# Mutating a nanobody against a DUF503 domain-containing protein

The starting design was a 113-residue nanobody modelled against a DUF503 domain-containing protein from Chloroflexota, lying across the target's strands and reaching a neighbouring helix. Every structure, gain, loss and unchanged result described here was computed rather than measured.

Target sequence: MPIGSALVELEIPASNSLKDKRRVVKSVIARLRHRYNLAVAEVDSLDEWHRATIMLVTVANSSGYAHGLLEKAVDDLASWRLDCVIAAYEIEIW

Starting nanobody: QVQLVESGGGLVQPGRSLRLSCAASGYTLDDPSAAWYRQAPGKQRELVASILKGDRTYYADSVKGRFTISRDNGKNTVYLQMNSLKPEDTAVYYCNVGLGRYWGQGTQVTVSS

A model of the two together, with the target as the first chain:
């Protein structure tokens, strides 16, 4: 089970445009990539002004490590003050 | 066969409290994320509160200190305690689970003199 993914739903309540939303999402993605060995992309809700769906992906030699890394990344994201709120997330190990 | 049934809405005076409930069937609320959203007439639906794995909670700035999200896994139910209600809290309130897949029918909350 070497691949882990986290699907994260973000709400961006102060956003007034797609440009505002994308600025917040880019900041989130950049910080996640900086702090962790993760592939990160916005994968859904691309046309919504207040909502973004991002996916985090990692590969590891154990399911426990992959899951732990993803939980830590989500926990850190939740603690960062990046003008977004986590509405939901789920982790899957492949 | 997932069903979410919201209840507890109503007409109340400013400063009063309401408790919304979202009872789930066909979906287990023990660990997955759940959220309350609201939509006022002519406005976009907005996140009010979410409860995440491990009962970590988040709130919109407009409701912090006044609203509390919680869940009772024994009753498979998510709650929103709404205190110190204001006219601007008037909206239809929706429960959401399953990463946006499952929504309740909504329950109306009206705060008016």
């Amino acid at each position: 089970m070497p691949i882990g993914s986290a699907l994260v739903e973000l709400e961006i309540p102060a956003s007034n445009s797609l440009k505002d939303k994308r600025r917040v999402v880019k900041s989130v993605i950049a910080r996640l990539r900086h702090r962790y060995n993760l592939a990160v992309a916005e994968v859904d809700s691309l046309d919504e002004w207040h909502r973004a769906t991002i996916m985090l992906v990692t590969v590891a030699n154990s399911s426990g490590y992959a899951h732990g890394l993803l939980e830590k990344a989500v926990d850190d994201l939740a603690s960062w003050r990046l003008d977004c709120v986590i509405a939901a997330y789920e982790i899957e190990i492949w | 066969q997932v069903q979410l049934v919201e209840s507890g809405g109503g007409l109340v005076q400013p400063g009063r409290s309401l408790r919304l409930s979202c009872a789930a069937s066909g979906y287990t609320l023990d660990d997955p994320s759940a959220a309350w959203y609201r939509q006022a007439p002519g406005k976009q639906r907005e996140l009010v509160a979410s409860i995440l794995k491990g009962d970590r909670t988040y709130y919109a700035d407009s409701v912090k200190g006044r609203f509390t999200i919680s869940r009772d896994n024994g009753k498979n139910t998510v709650y929103l305690q709404m205190n110190s209600l204001k006219p601007e809290d008037t909206a239809v309130y929706y429960c959401n689970v399953g990463l946006g897949r499952y929504w309740g029918q909504g329950t109306q909350v009206t705060v008016s003199s």

Numbering runs sequentially along each chain, not by an antibody scheme. The interface centred on the target strand from Val85 to Glu90. The binder's Ser33 (CDR1) and Ser50 (CDR2) hydrogen-bonded to its backbone, while Leu47, Leu52, Tyr58 and Leu99 packed against it. At the helix, binder Lys53 and Arg56 formed salt bridges with target Glu71 and Asp75, respectively. From the framework, Tyr37 hydrogen-bonded to target Glu11, and Gln44 to target His50. Each step was compared with the working design, the best found up to that point.

Step 1. S33T added a methyl group to the CDR1 serine that lay against target Ala88 and hydrogen-bonded to the backbone of Tyr89. Predicted binding was reduced, and serine stayed. The variant could not be placed reliably, but branching so near the backbone may have crowded the target strand.

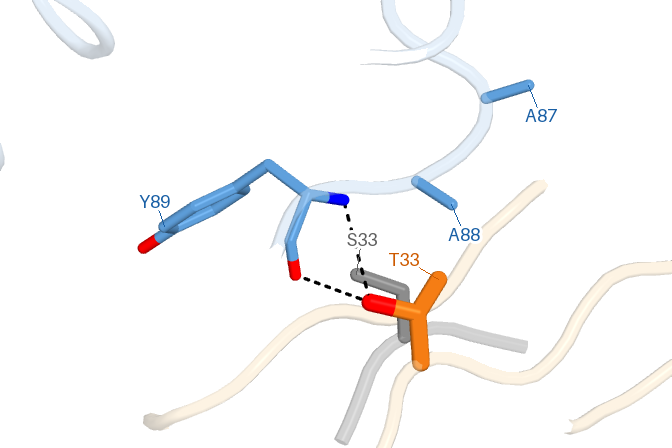
S33T beside target Ala87, Ala88 and Tyr89, with the old side chain gray, the new one orange and target residues blue. Only one of the repeated predictions is pictured each time, with dashes for its possible hydrogen bonds; the text follows the consensus of the predictions, so the two can differ.

Step 2. S33L+R56K+L99Y+G100Y changed all three CDRs. Ser33 had held the target strand, Arg56 had paired with target Asp75, Leu99 had covered target Leu7, Glu9 and Ala88 through Glu90, and Gly100 had grazed target Arg51. The combination came out far behind in the prediction and was dropped. No dependable pose emerged. Three positions gained bulk, so crowding was plausible, though no single mutation could be blamed.

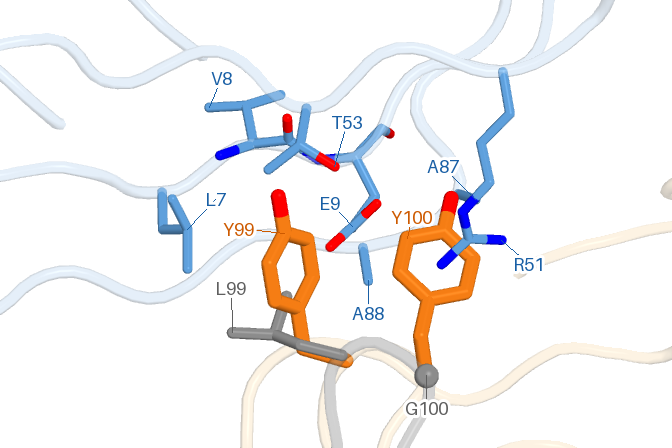
L99Y and G100Y laid onto the earlier pose, near target Leu7, Glu9, Arg51 and Ala88.

Step 3. S50T altered the CDR2 serine that hydrogen-bonded to the backbone of target Ile86 and rested on Ala87. The mutation was predicted to be tolerated, with no clear gain, and was not kept. Thr50 still lay against Ala87 and bonded to that residue's backbone instead, apparently an even exchange.

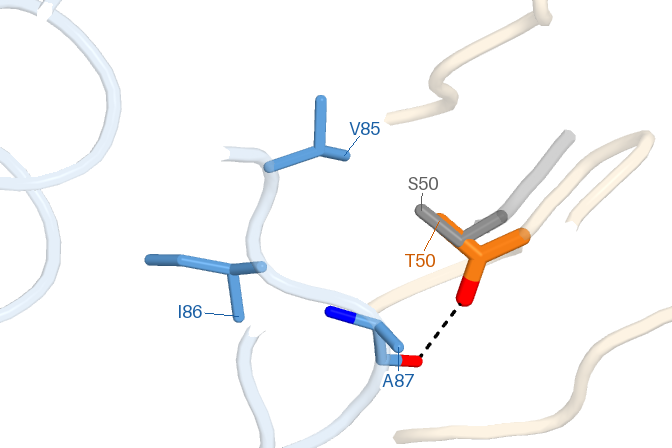
S50T with target Val85, Ile86 and Ala87.

Step 4. L99W put the largest aromatic side chain in place of the CDR3 leucine that touched target Leu7, Glu9, Ala88, Tyr89 and Glu90. Computed binding went down sharply, and leucine remained. The model gave no trustworthy arrangement. A rigid double ring probably could not fit where leucine had nestled among five residues.

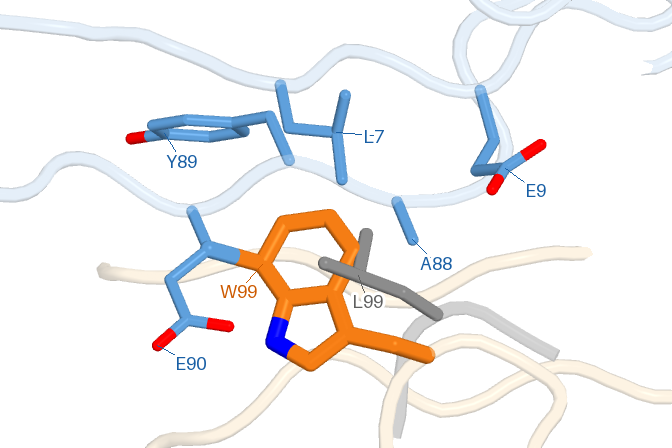
L99W among target Leu7, Glu9, Ala88, Tyr89 and Glu90.

Step 5. L99Y, this time alone, brought a smaller ring with a hydroxyl to the patch that Leu99 covered. It was far inferior by the score and was discarded. Again the pose was uncertain, but the two results together suggested that this patch suited an aliphatic chain better than a ring. This mutation alone could have accounted for the loss in step 2.

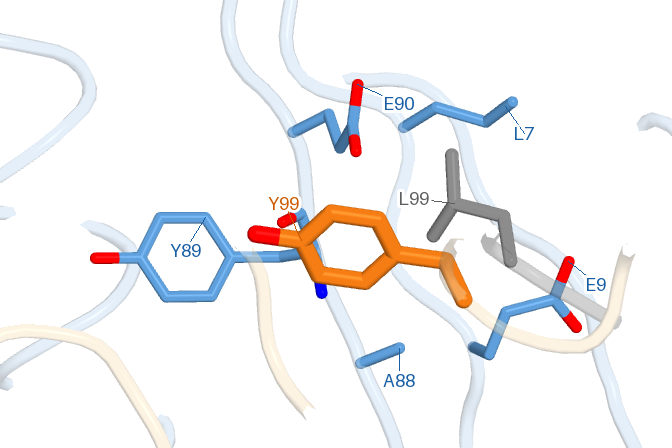
L99Y overlaid on the earlier pose, with target Leu7, Glu9 and Ala88 through Glu90.

Step 6. S33R placed a long, positively charged side chain where serine met target Ala88 and the Tyr89 backbone. It was predicted to be severely damaging, so the starting design stood. With no reliable complex to inspect, the likeliest explanation was that arginine needed more room than this close approach allowed.

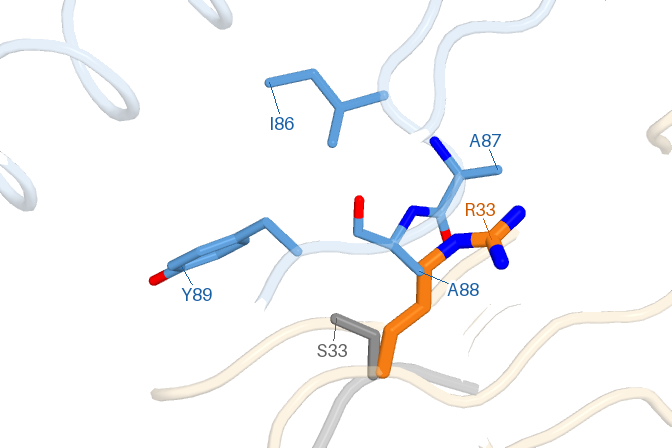
S33R laid onto the earlier pose, along target Ile86 through Tyr89.

Step 7. Y27H+A35M+L52K+G100Y replaced one packing residue and three marginal ones. Binder Leu52 had rested on target Ile86, while Tyr27, Ala35 and Gly100 had only brushed target Glu90, Ala87 and Arg51, respectively. Predicted binding fell steeply, and none was kept. The variant had no convincing pose. Putting lysine's charge against hydrophobic Ile86 was one possible cause, and added bulk at binder positions 35 and 100 was another.

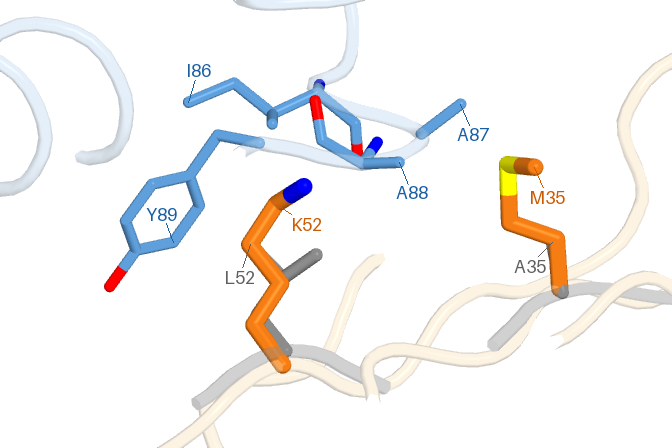
L52K and A35M superimposed on the earlier pose, beside target Ile86 through Tyr89.

Step 8. P32S+G54N+Y58G+L99M changed two residues without lasting target contacts, Pro32 and Gly54, along with Tyr58, which lay on target Ala78 and Val85, and Leu99 on its strand patch. The set came out ahead in the prediction and became the working design. Met99 kept all five of leucine's partners, Asn54 reached target Tyr89, and Ser32 made no steady contact. Gly58 scarcely met Val85, while binder Leu47 and Lys53 lost their packing on target Ala87 and Glu71, respectively. Methionine's flexibility or the new asparagine contact may have outweighed those losses, but their contributions could not be separated.

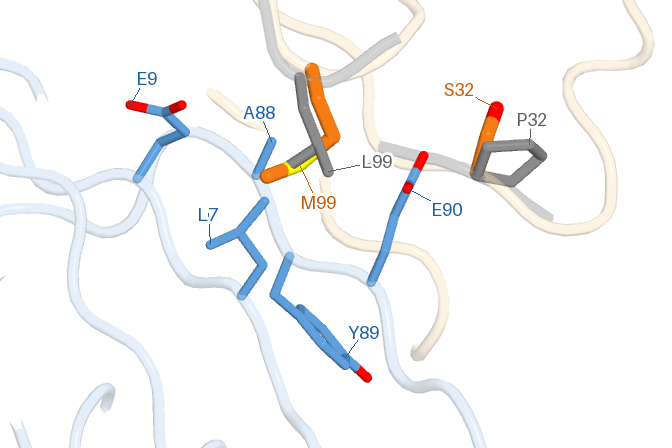
L99M and P32S, shown with target Leu7, Glu9 and Ala88 through Glu90.

Step 9. S33L, now alone, substituted a hydrophobic side chain for the serine beside target Ala88 and Tyr89. Computed binding dropped far below that of the working design, and the mutation was rejected. No pose could be trusted. Leucine added bulk with no polar group, probably a poor match for a site next to exposed strand backbone.

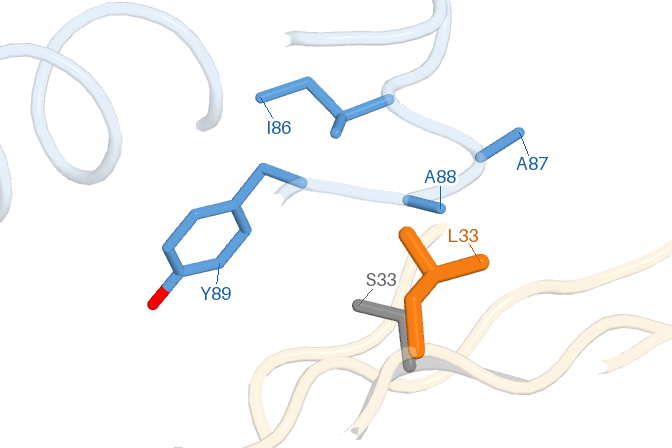
S33L placed on the earlier pose, next to target Ile86 through Tyr89.

Step 10. N54I exchanged the recently acquired CDR2 asparagine, which leaned on target Tyr89, for isoleucine. Predicted binding was essentially unchanged, so asparagine stayed. Ile54 only skimmed target Glu71, Asp75 and Tyr89, while binder Arg56 gained packing against Asp75. Either these shifts offset each other or the side chain at position 54 mattered little.

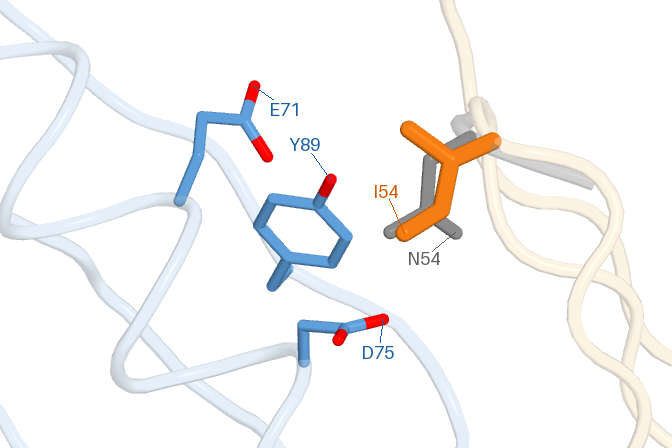
N54I near target Glu71, Asp75 and Tyr89.

Step 11. L52M+K53L+R56V+M99I altered four contact residues. Leu52 by now touched target Ile86, Ala88 and Tyr89, Lys53 and Arg56 paired with target Glu71 and Asp75, and Met99 covered the strand patch. The set was predicted to be highly damaging and was abandoned. It yielded no reliable structure. Removing both positive charges facing the acidic helix was a plausible cause, although the other two mutations could also have disturbed the fit.

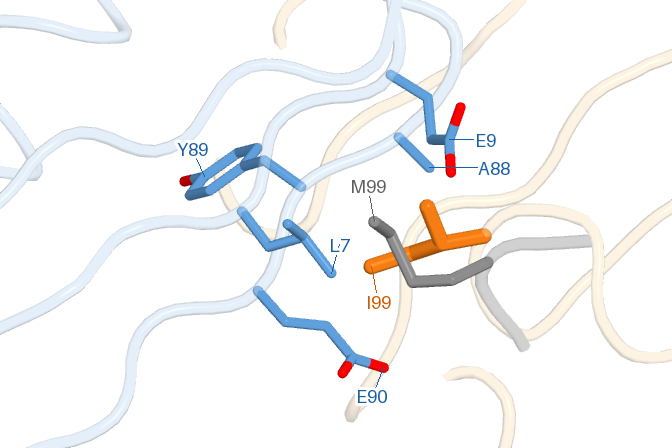
M99I laid onto the earlier pose, among target Leu7, Glu9 and Ala88 through Glu90.

Step 12. A35S added a hydroxyl to a CDR1 alanine that only just reached target Ala87. The variant was about level by the score and was not carried forward. Ser35 hydrogen-bonded to the Ala87 backbone, and binder Leu47 regained its packing there. A new hydrogen bond may merely have repaid the cost of taking polar groups out of water.

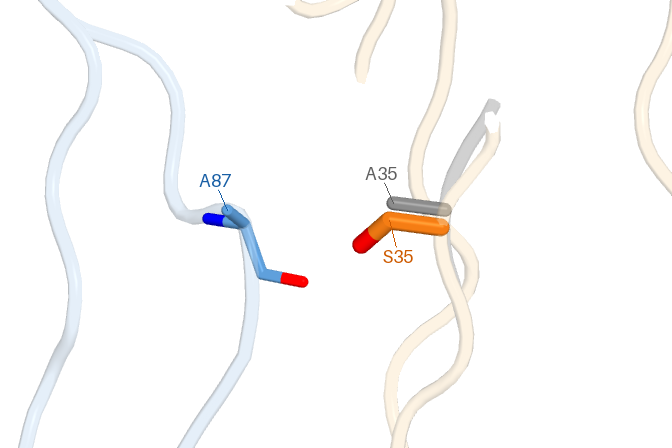
A35S beside target Ala87.

Step 13. L52Y introduced a ring at the CDR2 leucine that sat against target Ile86, Ala88 and Tyr89. Predicted binding was greatly reduced, and leucine was retained. The complex could not be modelled with confidence. Tyrosine was probably too long and rigid for the space over the strand.

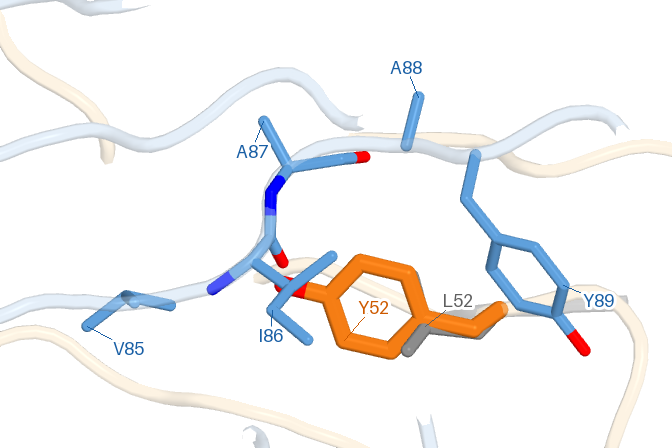
L52Y overlaid on the earlier pose, along target Val85 through Tyr89.

Step 14. Y59W enlarged a CDR2 aromatic residue that had only glancing contact with target Val85. Computed binding went up, and Trp59 joined the working design. Tryptophan touched Val85 just as lightly, so the contacts did not explain the gain.

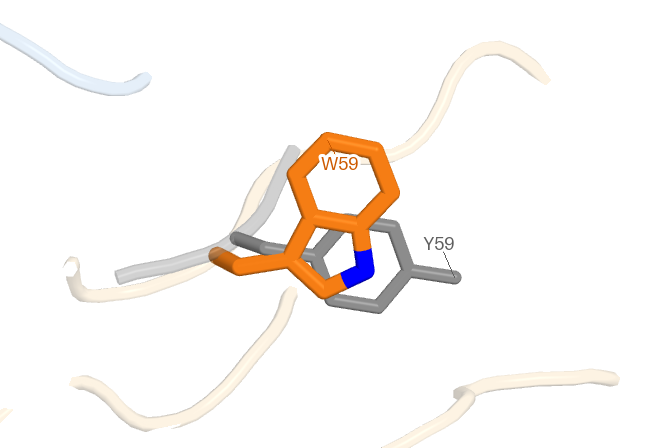
Y59W, with no target residue close enough to be drawn.

Step 15. G98Q gave a side chain to the CDR3 glycine next to Met99, a position that grazed target Glu90. The variant came out far behind in the prediction and was set aside. Gln98 still hardly met Glu90, while binder Leu47 and Met99 gained packing on target Ala87 and Val8, respectively. These contacts did not account for the loss. The loop may have needed a backbone shape that glycine adopts more easily.

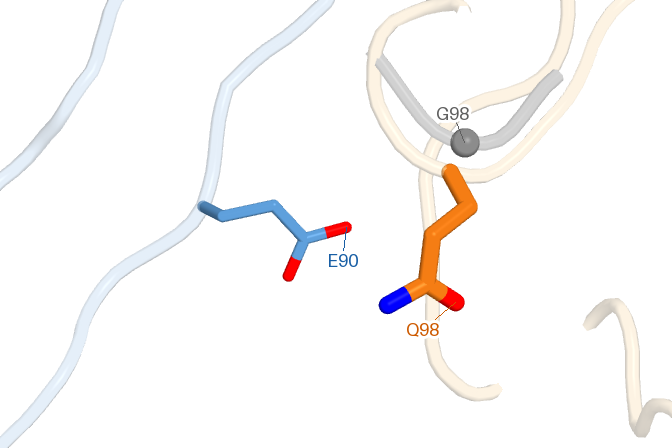
G98Q near target Glu90.

Step 16. S50N put an amide in place of the serine that bonded to the backbone of target Ile86 and lay against Ala87. It was markedly inferior by the score, and serine stayed. Asn50 hydrogen-bonded to both residues' backbones but lost the packing on Ala87. Elsewhere, binder Asn54 bonded to and packed against target Tyr89, and Met99 reached target Val8. The extra bonds perhaps could not compensate for a poorer fit of the larger side chain.

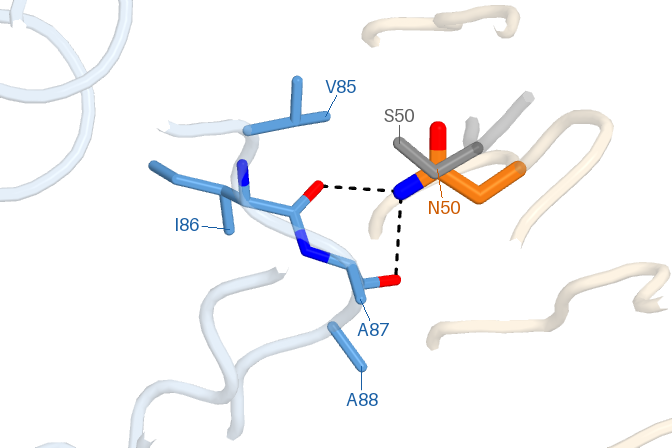
S50N alongside target Val85 through Ala88.

Step 17. S33N made the same exchange at the CDR1 serine touching target Ala88 and the Tyr89 backbone. It was predicted to be advantageous and entered the working design. Asn33 preserved both interactions, while binder Lys53 gained a salt bridge with target Glu90 and Asn54 settled against Tyr89. Asparagine is polar unlike leucine, shorter than arginine and free of threonine's early branch, which may have let it fit while its neighbours adjusted.

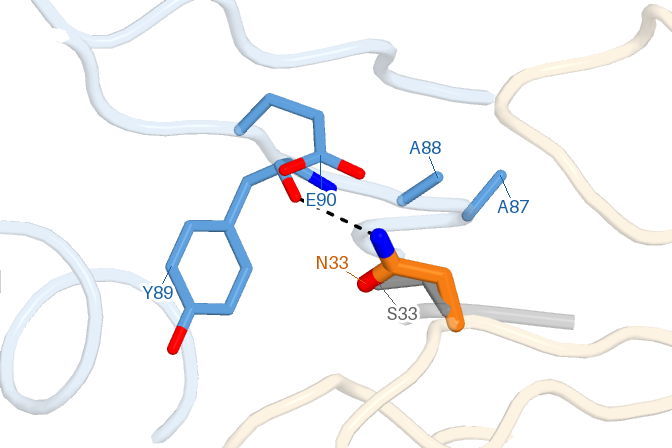
S33N with target Ala87 through Glu90.

Step 18. S50G removed the side chain of the serine that met target Ala87 and the Ile86 backbone. Computed binding went down heavily, and the working design was left as it was. No credible pose was found. Since threonine had been tolerated and asparagine had not, the position appeared to need a small side chain bearing a hydroxyl.

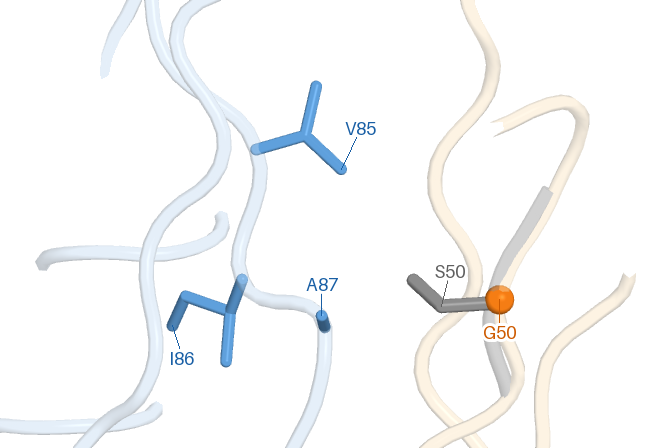
S50G beside target Val85, Ile86 and Ala87.

The best design was the one from step 17, carrying P32S+S33N+G54N+Y58G+Y59W+L99M. Its predicted binding was far better than that of the starting design, and its interface was modelled with confidence.

Final nanobody: QVQLVESGGGLVQPGRSLRLSCAASGYTLDDSNAAWYRQAPGKQRELVASILKNDRTGWADSVKGRFTISRDNGKNTVYLQMNSLKPEDTAVYYCNVGMGRYWGQGTQVTVSS

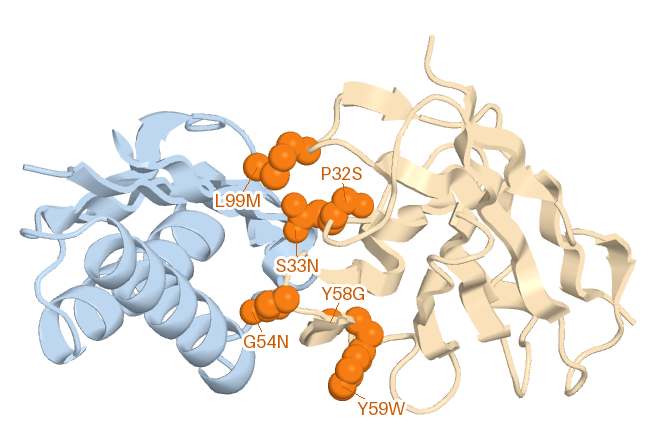
The final complex, with the target pale blue, the binder pale orange and side chains that differ from the start as orange spheres.

The predictions favored a binder that fitted closely along the target's Val85 to Glu90 strand and held its backbone through compact polar residues. Asparagine did best at binder position 33, and serine or threonine suited position 50. Around these, aliphatic side chains supplied the packing: Leu47 on target Glu11 and Val85, Leu52 on target Ile86, Ala88 and Tyr89, and methionine or leucine at 99 across target Leu7, Glu9 and Ala88 through Glu90.

The final model also matched the target's acidic residues, with binder Lys53 on Glu90, Arg56 on Asp75 and Tyr37 hydrogen-bonded to Glu11, although none of these was mutated alone. Binder Lys64 lay near target Arg81, a possible repulsion that went untested. Tryptophan was preferred at binder position 59 and glycine at 98 for reasons the contacts did not show, while position 54 accepted either asparagine or isoleucine.

The predictions argued against aromatic rings at binder positions 52 and 99, against threonine, leucine or arginine at 33, and against asparagine or glycine at 50. Less certainly, they discouraged removing the positive charges at 53 and 56. On this target they favored side chains of suitable size and polarity over simply adding hydrogen bonds.